# A nanobody on the strands of a DUF3237 protein

The surface covered by this nanobody was a stretch of beta strands and neighboring loops on a DUF3237 domain-containing protein from Oscillospiraceae. It offered mixed chemistry: a pair of arginines, hydrophobic valine and phenylalanine side chains, and scattered acidic and hydroxyl groups.

Target sequence: MKELLLTIDVVCSQGLSVKGGETEVVMVPFTGRAFGEHFSGRIIGPGVDTQKFGLKSGEGTLSARYMLQGTDSEGCPCRIFIENSIHDEAGWHPMLVTDSKVLAEWEHLPLTASVDGTESGVVVRIYSDKEEGK

Starting nanobody: EVQLVESGGGTVQPGGSLRLSCEVSGTNFSILFLGWDRQAPGKQRELVATINNAGYTEYADSVKGRFAISRDKDKNTVYLEMNNLKPEDTAVYYCDVTYLDLDTLEVLDSWGQGTQVTVSS

Structure prediction before any mutation:
């Protein structure tokens, strides 16, 4: 059974791209706001989604990296680093790192994500799965 | 640079309602997010409600179902309808904006001076 940990409303800005001989890279900066039962906060710096596409193969990878600054459920200020990547058929598998004592267990949970397009960017939902088999 | 002016705070009884408003003004900027933070005495500022430039809204769990955020695109004004107010809602409420400065292409955050909401028990 999946538990929703975070909903992150992401607004993307204009991307920067370069097309080389074999690879196109697009870097899309973004900002956002995150809410969940145990955390609320906002993206600090910019987040960046780095997209790489093979010009001949058509295959690509996306990797978004960002830092959240906010408050955990005990009212303590904290940060959550998130990297969310897709590069295979298994879908989105985010990882996170946090200095929150309340949220420390999140670093060890099996995480999945959904990424749904909007007019200004995406909505990212990060889930934990229960400890179940394979 | 942008300026934010809040209004609508005050004292109400438990179960009462208030409507906060915030006008965002300035030159050469593009709004990405509008929202409301609050800070109760002795606590950290927390994000309460947000609306993005496409109209998508989110809320802290503690206010979901009781508070409603909206905006008037024509006036760059954001509102917070607060219903069924409780003593724990007592705080200074700050309007917030995340915007793109069209001169520098930087994404910046700004907050208003805040307006006091007191729910007397």

All structures and binding effects described here came from computational prediction, not laboratory measurement. Residues are numbered sequentially along each chain, without an antibody numbering scheme, and belong to the nanobody unless labeled as the target's. At each step, a script mutated the parent sequence, meaning the best design so far.

## The target's arginines and the strands around them

Step 1 made D96Y in CDR3, where the aspartate formed salt bridges with target R33 and R42. The variant's affinity was estimated to be far lower than that of the parent sequence. No reliable binding arrangement emerged, probably because a bulky, neutral ring could not replace a carboxylate between two positive charges.

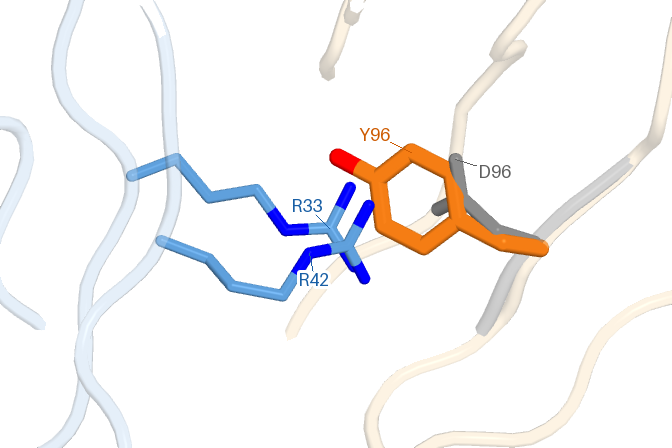
D96Y overlaid on the parent pose, with the old side chain in gray, the new one in orange and target R33 and R42 in blue. Throughout, dashed lines are the polar contacts of just the one model drawn; the text goes by what most predictions agree on, which may be fewer bonds.

Step 2 was F33K/N52F/A54Q. In CDR1, F33 lay against target D9, V11, T31, G32 and R33. In CDR2, N52 hydrogen-bonded to target D9 and touched target V11, while A54 grazed target E119 and S120. As modeled, the combination appeared to impair binding severely, and its placement was uncertain. Lysine near an arginine or the loss of the asparagine's hydrogen bond could have contributed.

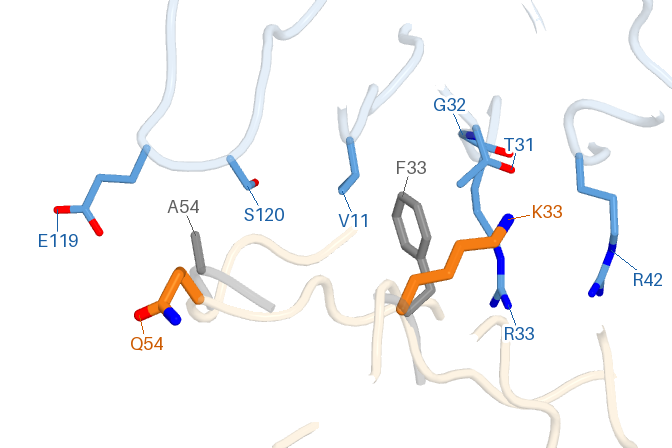
F33K and A54Q overlaid on the parent pose, with target V11, T31, R33, E119 and S120.

Step 3 tested F33Y alone, adding a hydroxyl to the ring that rested on that same patch. It was predicted to be unfavorable for binding. The tyrosine kept the ring's contacts and added hydrogen bonds to the backbone of target D9, V11 and T31, while N52 lost touch with target V11. The new bonds may not have repaid the cost of taking a hydroxyl out of water.

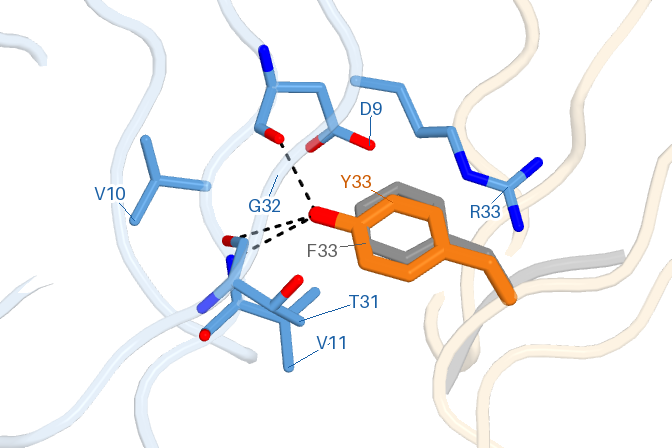
F33Y with target D9, V10, V11, T31, G32 and R33.

Step 4 introduced E58R/T104L/V107I. E58 in CDR2 contacted target F35; in CDR3, T104 had no consistent partner and V107 met target T31. Estimated affinity fell far below that of the parent sequence, with no dependable structure to inspect. An arginine at position 58 might have been repelled by target R33, although it was not tested alone.

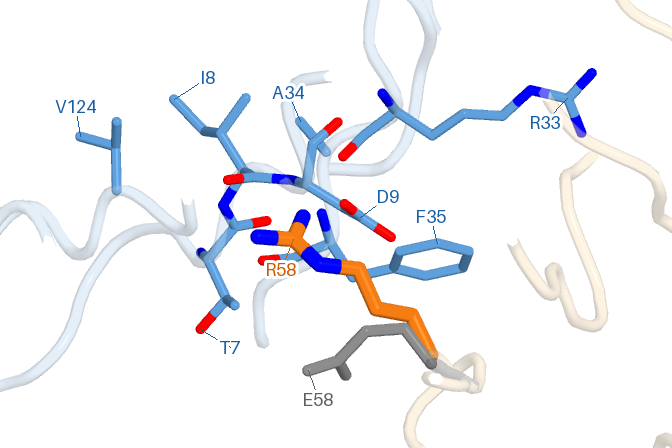
E58R overlaid on the parent pose, with target T7, D9, R33 and F35.

Step 5, F33A/D109N, removed the ring lying across target V11 and its neighbors, and neutralized a CDR3 aspartate at the fringe of target R42. Modeled binding was much weaker, and the new contacts could not be established. Alanine would plausibly leave most of the ring's space unfilled.

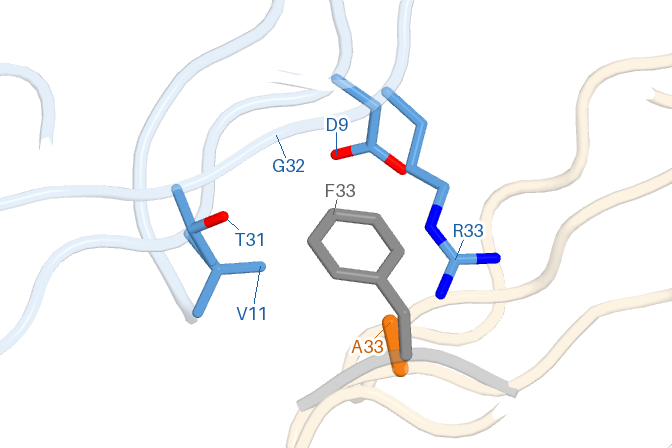
F33A overlaid on the parent pose, with target D9, V11, T31, G32 and R33.

Step 6 combined G35S/Y56F/D96R. G35 in CDR1 skimmed target R33, Y56 in CDR2 rested on target D9 and V123, and D96 bridged the target's arginine pair. The set was strongly unfavorable for predicted binding and gave no trustworthy complex. Charge reversal at position 96 was a natural suspect, since step 1 had also removed that acid.

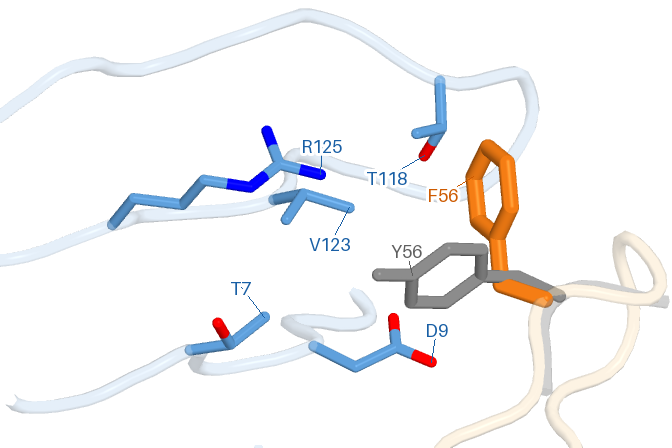
Y56F overlaid on the parent pose, with target T7, D9, T118, V123 and R125.

Step 7 was F33D/G35E/D109E. F33 had lain against target R33 and its neighbors, G35 had just reached that arginine, and D109 had brushed target R42. Affinity was estimated to be far below the parent's, and the binding geometry was unresolved. Extra negative charge near the arginines was apparently not enough, perhaps because it came with lost aromatic packing and crowding at the glycine site.

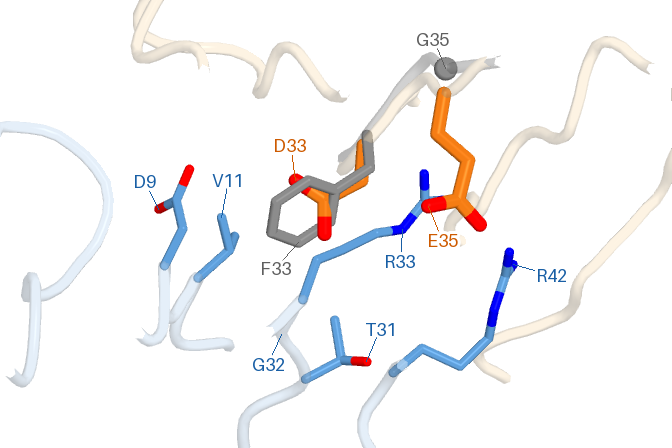
F33D and G35E overlaid on the parent pose, with target D9, V11, R33 and R42.

Step 8 made A54L/Y59F/D109G at three marginal contacts: A54 by target E119 and S120, CDR2's Y59 by target F35, and D109 by target R42. In the model, these mutations appeared to damage binding badly, leaving no credible placement. The slight original contacts did not explain so large a loss.

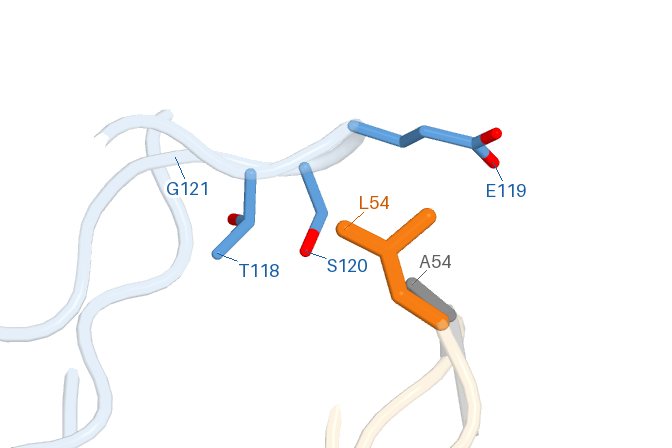
A54L overlaid on the parent pose, with target T118, E119, S120 and G121.

Step 9, F33L/G35A/Y56F, changed the ring over target V11, the glycine beside target R33 and the tyrosine against target D9 and V123. It was computed to be highly unfavorable, and the interface could not be defined. Leucine may have fitted poorly in place of a flat ring, or even a methyl at position 35 may have been too much; the lost hydroxyl could also have mattered.

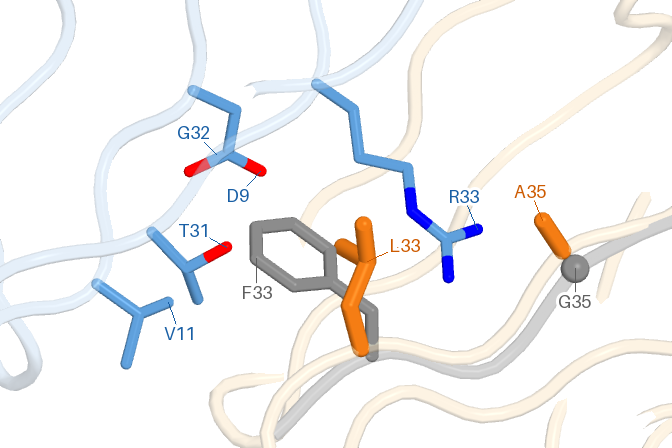
F33L and G35A overlaid on the parent pose, with target D9, V11, T31, G32 and R33.

Step 10 applied L34M/G35K to adjacent CDR1 residues that only lightly met target R33. Estimated affinity was far lower, so the starting nanobody remained the parent sequence. No convincing complex formed in the prediction, and a long, positive lysine beside that arginine seemed a likely obstacle.

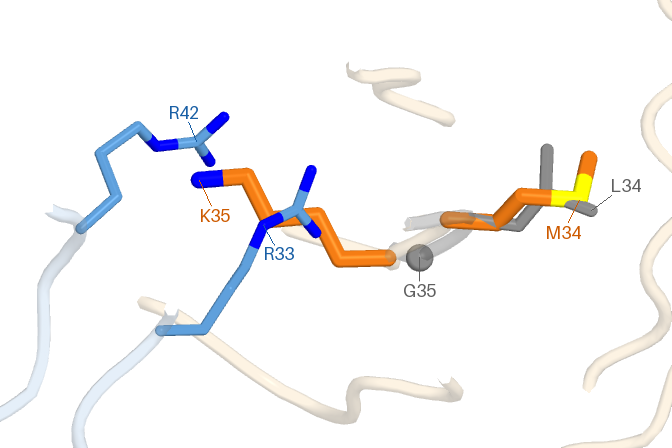
L34M and G35K overlaid on the parent pose, with target R33 and R42.

## CDR2 and the target loop around S120

Step 11 made A54D alone, at the alanine that grazed target E119 and S120. It appeared to enhance modeled binding and was carried forward. D54 hydrogen-bonded to target S120, which may have outweighed its closeness to the like-charged target E119.

Contacts also shifted elsewhere. Framework E46 reached target T71, and L47 gained a contact with target G41 and a backbone hydrogen bond to target S40. Meanwhile, L32 and N52 drew away from target V11, and N53 lost its hydrogen bond to target S120.

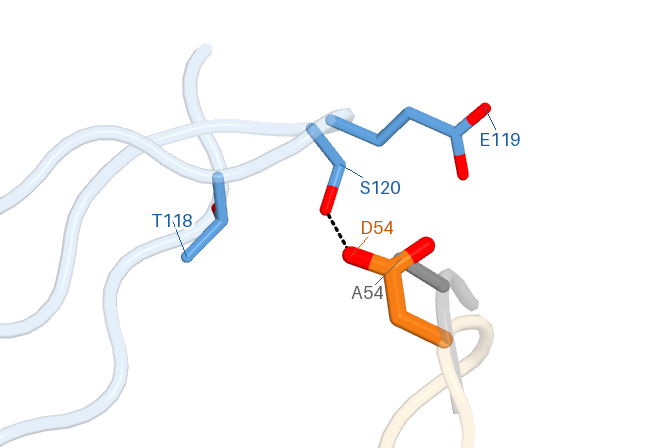
A54D with target T118, E119 and S120.

Step 12 added Y56R/V107I to a parent in which Y56 touched target D9 and V107 touched target T31. The pair was predicted to be favorable and joined the parent sequence. R56 lay against target V123, while I107 reached target F30, T31 and P46. L32 now contacted target V11 and T31, N53 recovered its bond to target S120, and E46 left target T71.

Arginine may have suited the acidic neighborhood, and isoleucine may have filled more space, but neither was isolated. V107I had also appeared in step 4, suggesting that its companions or the earlier background caused that loss.

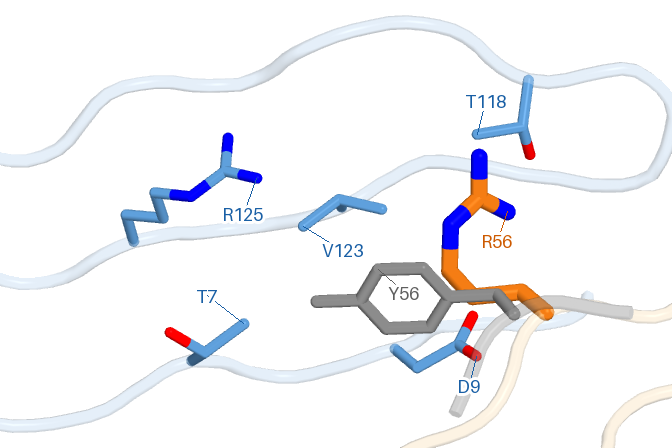
Y56R with target T7, D9, T118, V123 and R125.

## The surface around target F35 and R33

Step 13 was N52S/E58M/L105D. N52 hydrogen-bonded to target D9 and, in this parent, touched target V11. E58 met target F35, and L105 in CDR3 had no lasting contact. The variant's affinity was estimated to be higher than the parent's, and all three mutations were kept.

M58 spread across target T7, D9, R33 and F35, whereas S52 scarcely reached target D9 and D105 remained unengaged. N53 gained contact with target V11, and R56 traded target V123 for a hydrogen bond to target S120. Methionine plausibly helped by broadening the packing and removing an acid near target D9, though its share of the gain was unknown.

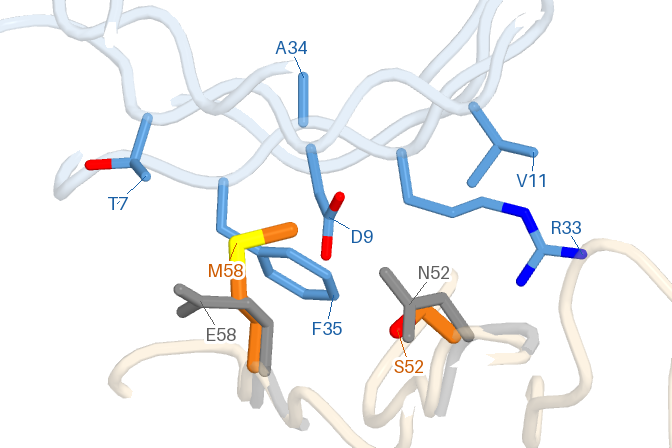
E58M and N52S with target T7, D9, V11, R33, A34 and F35.

Step 14 tried Y59R, at a tyrosine on the edge of target F35. It appeared to leave modeled binding about the same, and the parent sequence was retained. Arginine made an equally glancing contact, suggesting that this side chain contributed little.

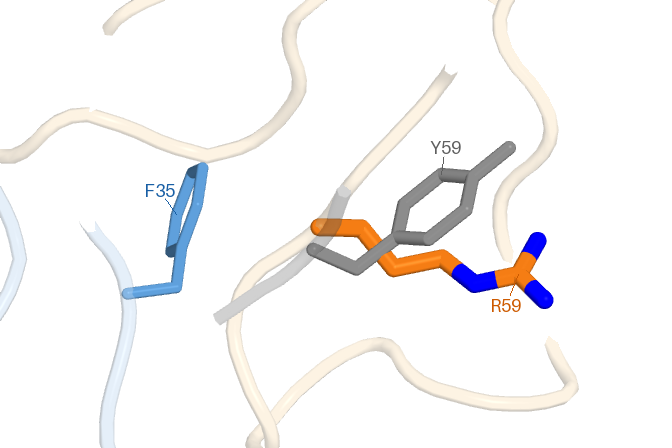
Y59R with target F35.

Step 15, M58I/D96Q, replaced the methionine spanning target T7, D9, R33 and F35 and the aspartate paired with target R33 and R42. It was predicted to be strongly unfavorable and was not kept. I58 reached only target D9 and F35, and Q96 offered the arginines hydrogen bonds in place of salt bridges. L47 and T50 lost their bonds to target S40 and R33, respectively, and A60 lost contact with target F35. The missing charge fitted the earlier results at position 96, but reduced packing could also have contributed.

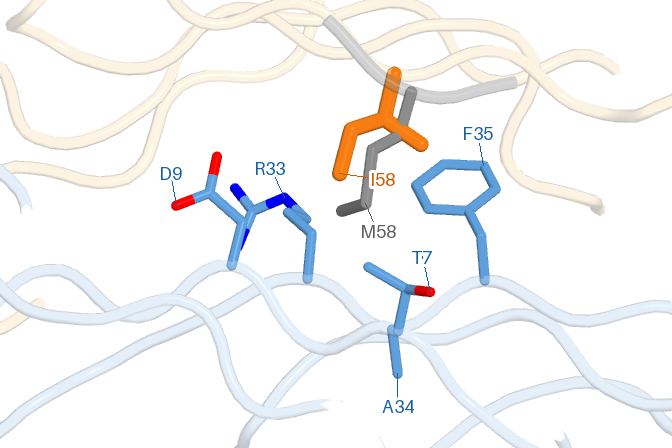
M58I with target T7, D9, R33, A34 and F35.

## The whole interface

The best design came from step 13 and carried N52S/A54D/Y56R/E58M/L105D/V107I. Its predicted binding was far better than the starting nanobody's, and its interface was modeled with confidence.

Final nanobody: EVQLVESGGGTVQPGGSLRLSCEVSGTNFSILFLGWDRQAPGKQRELVATISNDGRTMYADSVKGRFAISRDKDKNTVYLEMNNLKPEDTAVYYCDVTYLDLDTDEILDSWGQGTQVTVSS

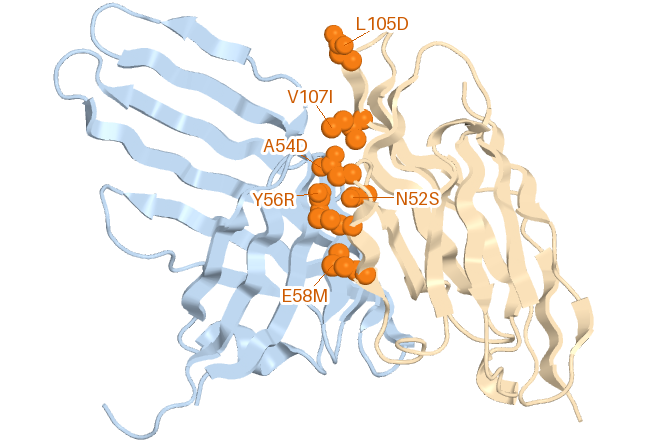
The final complex, with the target in pale blue, the nanobody in pale orange and side chains that differ from the start as orange spheres.

The predictions favored precisely placed acids against the target's arginines: D96 paired with target R33 and R42, and framework D37 with target R42. T50 and T98 hydrogen-bonded to target R33, and W111 lay against target R42, although of these five nanobody positions only 96 was varied. Nearby, phenylalanine was preferred at position 33, even over tyrosine.

Around that core, the predictions favored aspartate at position 54, hydrogen-bonding to target S120. As parts of combined changes, they also favored a flexible hydrophobic methionine at 58, isoleucine at 107, and arginine at 56, which formed a salt bridge with target D9 in the final model. Position 59 accepted either tyrosine or arginine.

The changes to avoid, by these predictions, were removing the charge at 96 and replacing F33. Keeping G35 and D109 also looked prudent: every variant that altered either fared far worse, though always with other mutations present.